Binder design against a C-type lectin domain-containing protein from Pleocyemata

Target: MGSNTVLASVKSPDIHRDIYEYIIAYGLGGSFWLGASDVAVEGDWHWMDGSRVARGTPYWAIHSSFTGWIQEPDGGAEENCLALDSSMKYYFNDLSCSLLHHAVCEERL

Starting minibinder: QSLSNLSAEELREALAEVAKRYPGLTPRELRDVLESMPTKDLEKIRDFLTSRSRRKAFVLGLGSFEEAIEMAKVLREAVEEILRRRQ

This is the structural model for those sequences.
């Protein structure tokens, strides 16, 4: 009967795009928490349902640096929570869990 | 003002507007707002939250990662608890 309202799992490009369009249409601004972390094992990102977060493209942000292209996550042990990062065009980035951001929520089946 | 005539998409948009206007809303404050709402509006929110529509993602207010998890839980729990009390 009861499902939990939880932070969203973004497991398809269609869902990613739908959320992006929603954020932009309403001018929400700022970054948004999604329902994934690597707190249990650094570098090993899981959604709330225990499934692994897909690595790389198309979800994780890519940006340039002095050493070439960097693809997220790259924040190490201090950035253990997953967000849609406004500075990365709302691609996935690992951010400090203590930062204050809006939450994207969904109903878990 | 009334939510009863809103489509699911319009309700999602209204929730986003609340998040935008009240970025510091705490779980307790969210519960207080829900307590003040008409029963039929709460029923609309419950129906939205329990819908299996693929476009039901929505936004809640600012918080740390753990506070965001708590806020999501409070929304569903409070709506159901308040409606139960009012029947």

The binder's strand, residues 58–60, pairs with the target strand at Ala103–Cys105. Binder helix 1 meets target Tyr22 and Tyr26, while helix 4 meets target Leu7 and Trp33. All structures and outcomes here come from computation, not from an assay.

Each design is compared with the reference, the best design up to that point. Residues belong to the binder unless marked as the target's.

1. Problem: For tighter binding, is a design with proline 23 to arginine, arginine 55 to glutamine and phenylalanine 58 to tryptophan worth synthesizing? Solution: No, predicted binding is far worse. Arg55 forms a salt bridge with target Asp18, and Phe58 lies against target Thr5 and Cys105. Lost charge or crowding may matter, but no reliable complex emerges.

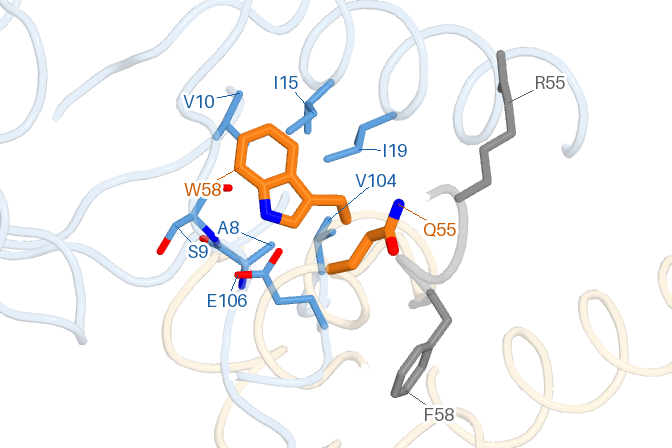
Phenylalanine 58 to tryptophan and arginine 55 to glutamine on the reference pose, with old side chains gray, new ones orange and target residues, including Ile19, blue. Here and below, any dashes link polar atoms that lie close in one sampled model; the text counts only contacts that most of the models share.

2. Problem: Does serine 64 to methionine cost any binding? Solution: Yes, the predicted loss is large. Loop residue Ser64 touches target Ser98, whereas the methionine design cannot be placed reliably. A long side chain may not suit this turn.

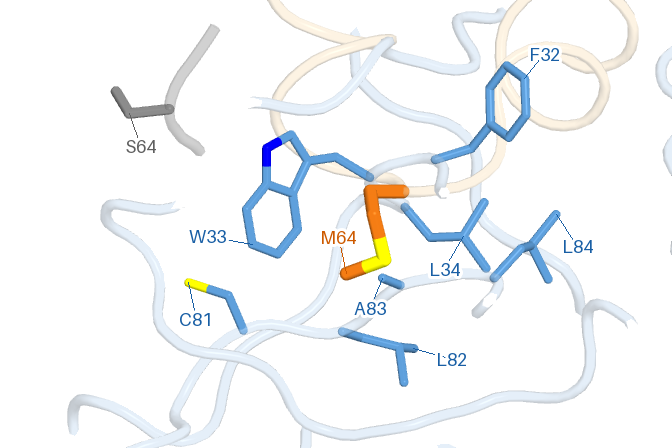
Serine 64 to methionine on the reference pose, with target Trp33 and Cys81.

3. Problem: Determine whether binding rises after glutamate 13 to lysine. Solution: No, predicted binding stays about flat. This helix 1 position loses its hydrogen bond to target Tyr26 but keeps its packing, which may suffice here.

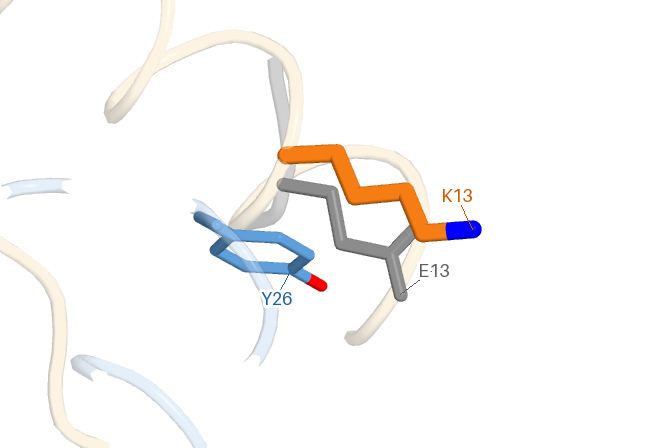
Glutamate 13 to lysine, with target Tyr26.

4. Problem: Is a design with leucine 60 to phenylalanine, glycine 61 to aspartate and lysine 73 to phenylalanine worth making? Solution: No, it is predicted to bind far worse. Leu60 pairs with target Ala103, while Gly61 and Lys73 only graze the target. Strand pairing may suffer, though the new pose is too uncertain to tell.

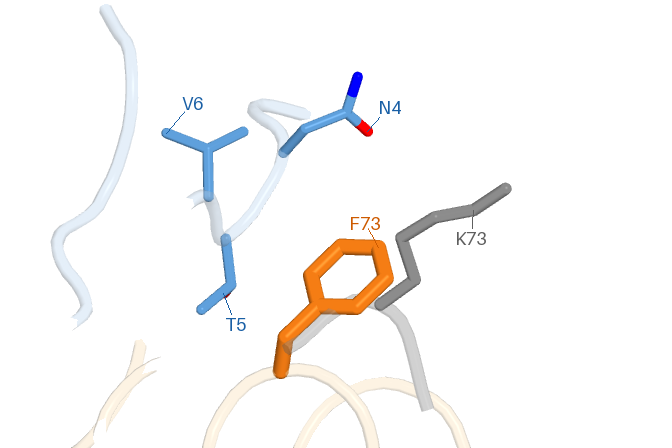
Lysine 73 to phenylalanine on the reference pose, with target Thr5.

5. Problem: Does leucine 49 to phenylalanine cost any binding? Solution: Yes, predicted binding falls. The helix 3 ring settles against target Glu107, which leucine only brushes, but Glu13 and Ala16 lose contacts with target Tyr26, perhaps outweighing that gain.

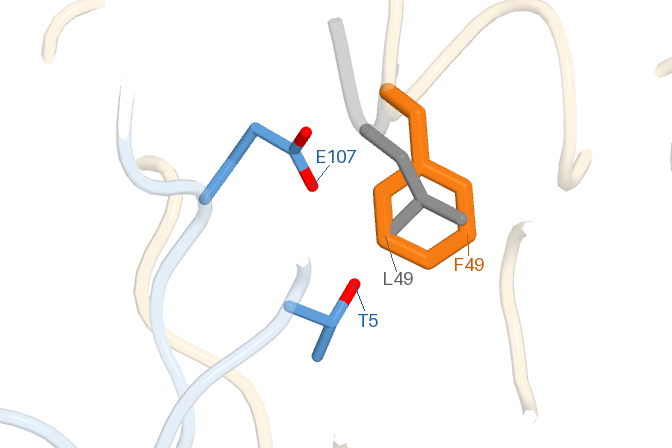
Leucine 49 to phenylalanine, with target Thr5 and Glu107.

6. Problem: Determine whether binding rises after glycine 61 to proline, serine 64 to proline and phenylalanine 65 to tyrosine. Solution: Yes, predicted binding rises, and this becomes the reference. Tyr65 keeps the ring contacts with target Leu7 and Trp33 and adds hydrogen bonds to the backbone of target Leu34 and Ala36. Pro64 gains target Leu100, while Pro61 remains peripheral. The prolines may stiffen the loop, but no replacement can be credited alone.

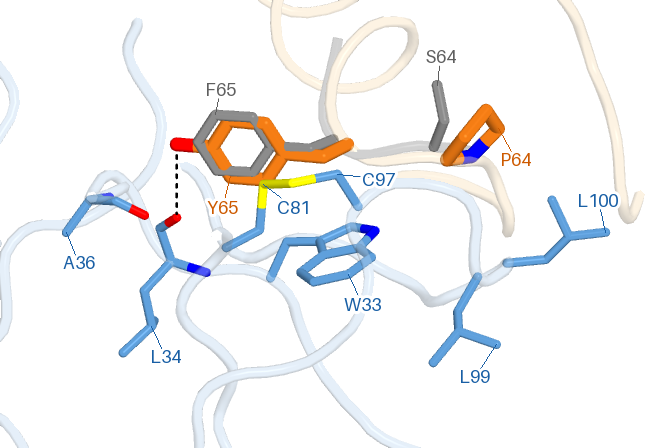
Phenylalanine 65 to tyrosine and serine 64 to proline, with target Leu34, Ala36 and Leu100.

7. Problem: For tighter binding, is combining glutamate 13 to lysine, alanine 57 to isoleucine and leucine 62 to lysine worthwhile? Solution: Probably not; predicted binding looks unchanged, and the reference stands. Lys13 still touches target Tyr26. In the loops, Ile57 gains target Ile19 and Lys62 gains target Leu100, but Arg76 loses a hydrogen bond to target Thr5. These effects may cancel.

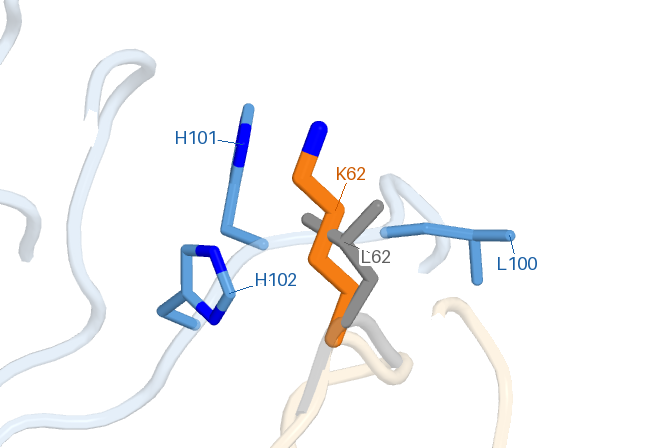
Leucine 62 to lysine, with target Leu100 and His102.

8. Problem: Do alanine 19 to histidine, proline 64 to leucine and arginine 84 to isoleucine cost any binding? Solution: Yes, a large loss is predicted, with no dependable pose. Of the original residues, only Pro64 sits firmly on the target, at its Ser98 and Leu100, making that replacement the main suspect.

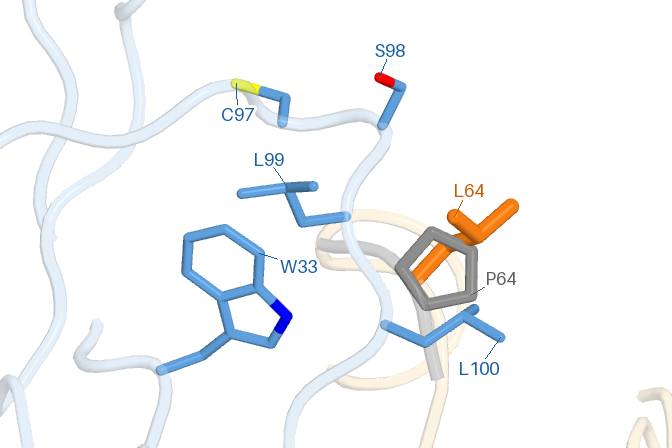
Proline 64 to leucine, with target Ser98 and Leu100.

9. Problem: Determine whether binding rises after leucine 49 to phenylalanine, leucine 62 to lysine and glycine 63 to alanine. Solution: Yes, it is predicted to rise, and all three carry forward. Phe49 meets target Thr5 and Glu107, Lys62 reaches target Leu100, and Arg12 gains a salt bridge to target Asp18. Ala63 keeps the backbone hydrogen bonds to target Trp33 and His101 and may steady the loop. Phe49 alone hurts in design 5, so context appears to matter.

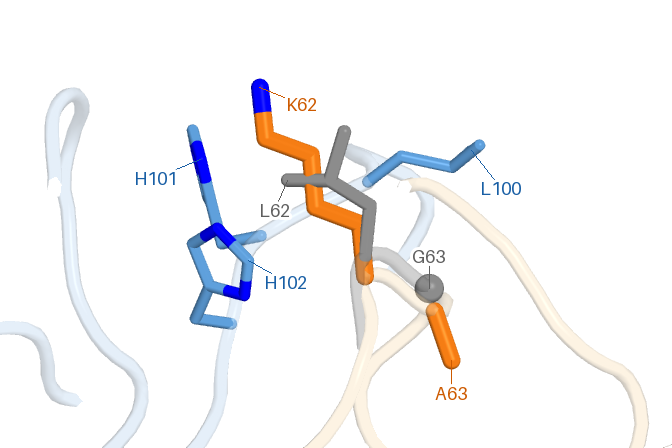
Glycine 63 to alanine and leucine 62 to lysine, with target Leu100 and His101.

10. Problem: Is a design with lysine 62 to leucine, alanine 63 to glycine and lysine 73 to arginine worth synthesizing? Solution: No, expect far weaker binding. Position 62 loses target Leu100 and the Arg12 salt bridge disappears, while position 73 stays marginal. This suggests that the Lys62–Ala63 pair matters.

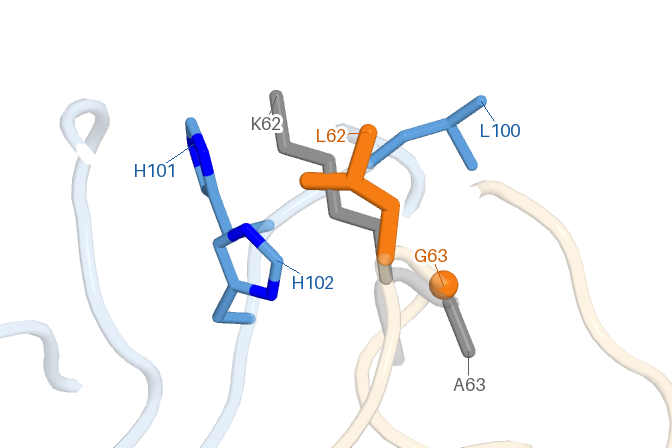
Alanine 63 to glycine and lysine 62 to leucine, with target Leu100 and His101.

11. Problem: Does leucine 11 to valine cost any binding? Solution: No, predicted binding holds, and the reference stays. Neither side chain at this helix 1 position steadily touches the target.

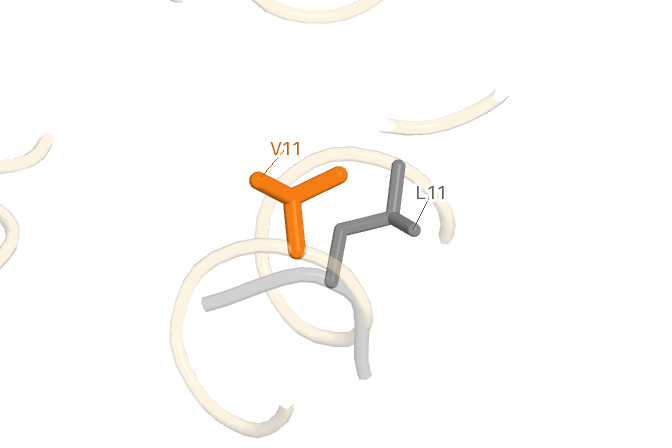
Leucine 11 to valine, with no target residue nearby.

12. Problem: Determine whether binding rises after glycine 24 to isoleucine. Solution: Yes, modelled binding rises, giving a new reference. Glycine makes no lasting contact from this loop, whereas isoleucine reaches target Leu100, probably burying hydrophobic surface. Arg12 also gains target Tyr26.

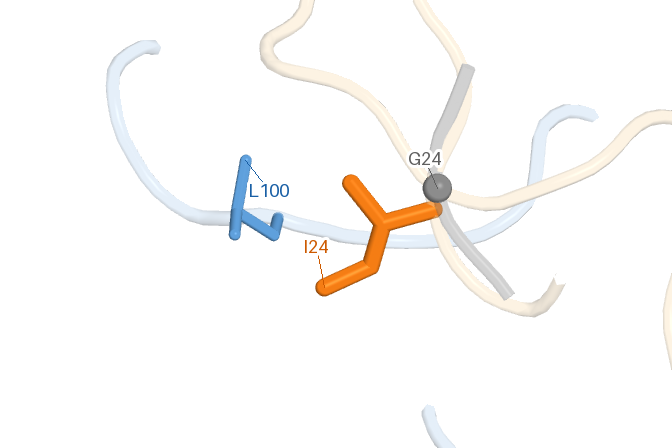
Glycine 24 to isoleucine, with target Leu100.

13. Problem: Is a design with glutamate 29 to proline, threonine 50 to arginine and alanine 57 to isoleucine worth making? Solution: No, predicted binding is worse. Helical positions 29 and 50 stay off the target. Position 57 slips from target Ile19, and Arg12 loses its salt bridge. The blame cannot be apportioned here.

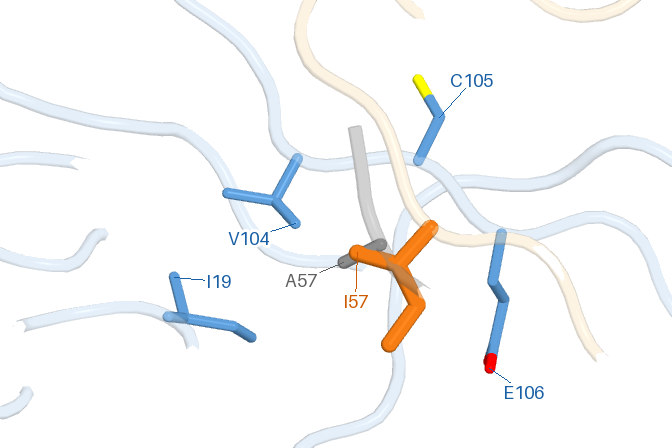
Alanine 57 to isoleucine, with target Ile19 and Val104.

14. Problem: Does alanine 57 to isoleucine alone cost any binding? Solution: Yes, computed binding drops. Isoleucine keeps target Ile19 and adds target Tyr22, but Arg12 loses target Asp18 and Tyr26, and Arg55 loses target Leu109. The added bulk may displace this reference's other contacts.

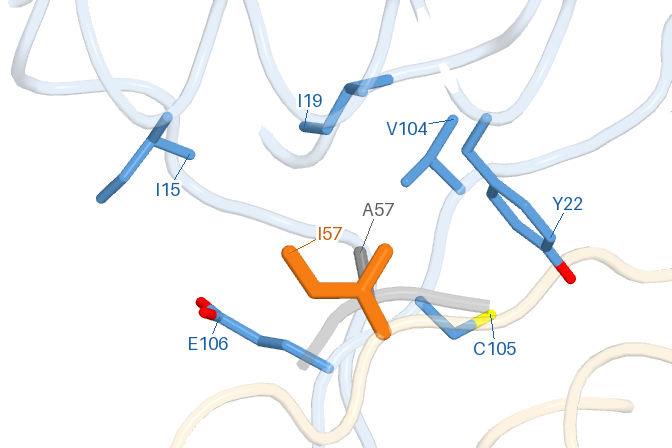
Alanine 57 to isoleucine, with target Ile19 and Tyr22.

15. Problem: Determine whether binding rises after leucine 6 to valine, glutamate 13 to lysine and alanine 57 to isoleucine. Solution: No, it is predicted to fall. Position 6 stays off the interface, while positions 13 and 57 keep target Tyr26 and Ile19, respectively. The Arg12 and Arg55 losses recur, pointing to Ile57.

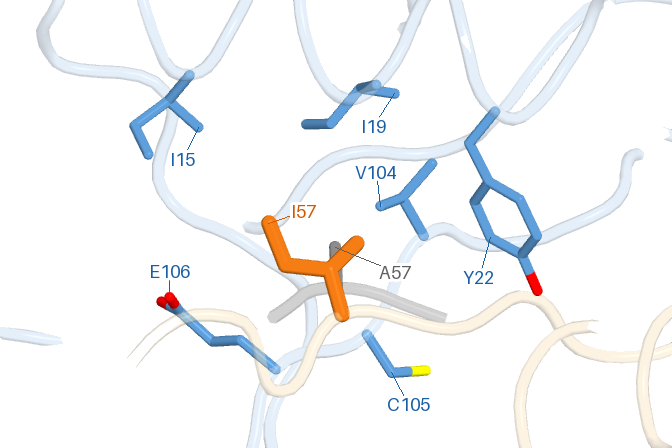
Alanine 57 to isoleucine, with target Ile15 and Ile19.

16. Problem: Is a design with arginine 12 to leucine, lysine 56 to tyrosine and alanine 72 to tyrosine worth synthesizing? Solution: No, predicted binding is far worse. Loop residue Tyr56 spreads over target Ile15 and Ile19, and Tyr72 in helix 4 hydrogen-bonds to target Glu107. However, positions 12 and 56 lose their salt bridges to target Asp18, and helix 1 sheds contacts with target Tyr26. Extra packing apparently cannot compensate.

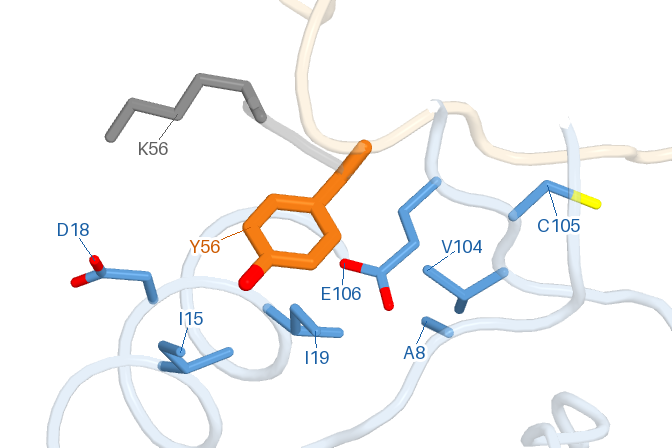
Lysine 56 to tyrosine, with target Asp18 and Ile19.

17. Problem: Do phenylalanine 49 to leucine, lysine 62 to isoleucine and alanine 63 to glycine cost any binding? Solution: Yes, the modelled cost is large. Leu49 keeps target Glu107, but Ile62 lacks lysine's packing along target Leu100–His102, and Gly63 loses the hydrogen bond to target Trp33. The loop again seems responsible.

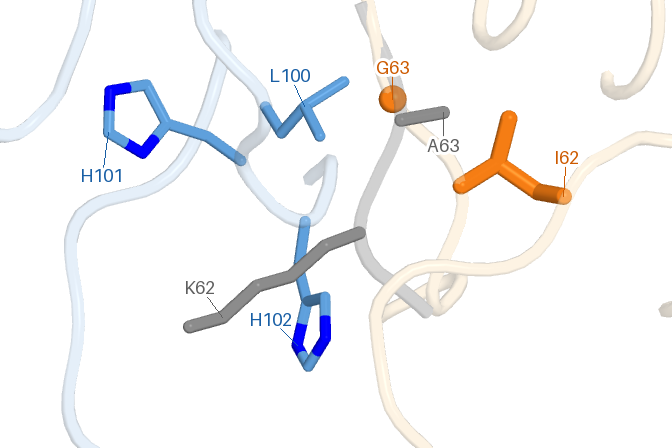
Alanine 63 to glycine and lysine 62 to isoleucine, with target Leu100 and His101.

18. Problem: Determine whether binding rises after alanine 19 to asparagine, valine 59 to phenylalanine and proline 64 to methionine. Solution: No, predicted binding falls sharply. Ala19 is peripheral, but Val59 nestles among target Tyr22, Leu28 and Phe32, where a ring may not fit. Met64 also hurts in design 2. Without a trustworthy pose, the cause remains uncertain.

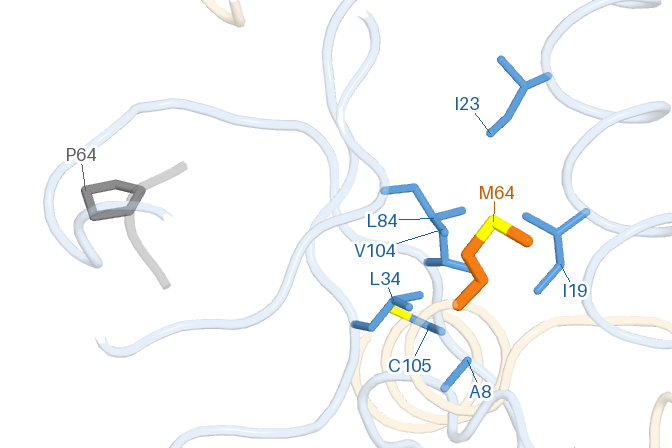
Proline 64 to methionine on the reference pose, with target Leu34 and Val104.

19. Problem: Is glutamate 13 to lysine worth making in the current reference? Solution: No, it is predicted to bind worse. Position 13 keeps target Tyr26, but Arg12 loses that ring and Val59 loses target Val104. Given design 3, the effect seems to depend on context.

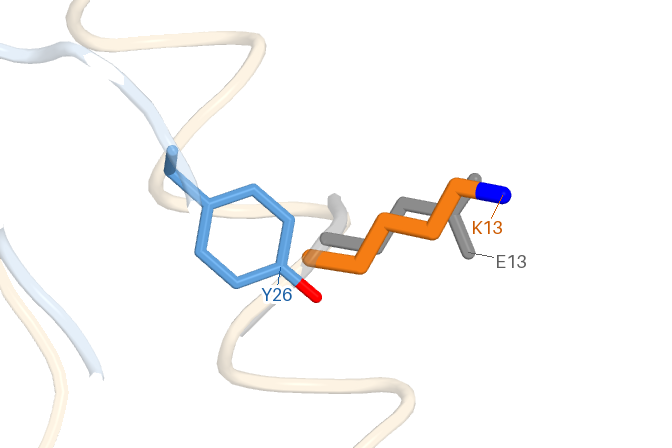
Glutamate 13 to lysine, with target Tyr26.

The best overall is design 12, predicted to bind far better than the start: QSLSNLSAEELREALAEVAKRYPILTPRELRDVLESMPTKDLEKIRDFFTSRSRRKAFVLPKAPYEEAIEMAKVLREAVEEILRRRQ

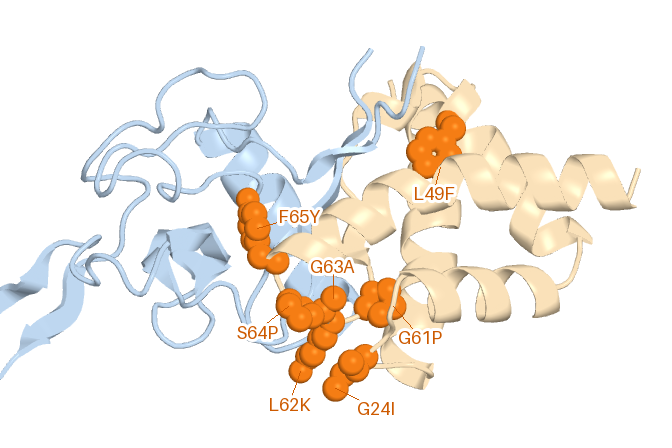
The final complex, with the target pale blue, the binder pale orange and replaced side chains as orange spheres.

The predictions favor keeping Phe58, Val59 and Leu60 paired with the target strand, followed by Pro61, Lys62, Ala63, Pro64 and Tyr65, which are supported as groups of replacements. That stretch offers a long side chain at 62, compact residues at 63 and 64, and a hydrogen-bonding ring at 65. They also favor hydrophobic Ile24 against target Leu100, positive charges at 12 and 56 near target Asp18, and helix 1 resting on target Tyr26. In the final context, they argue against isoleucine at 57 and lysine at 13. Designs with a long side chain at 64, larger rings in the strand, or leucine or isoleucine at 62 together with glycine at 63 are all predicted to bind far worse.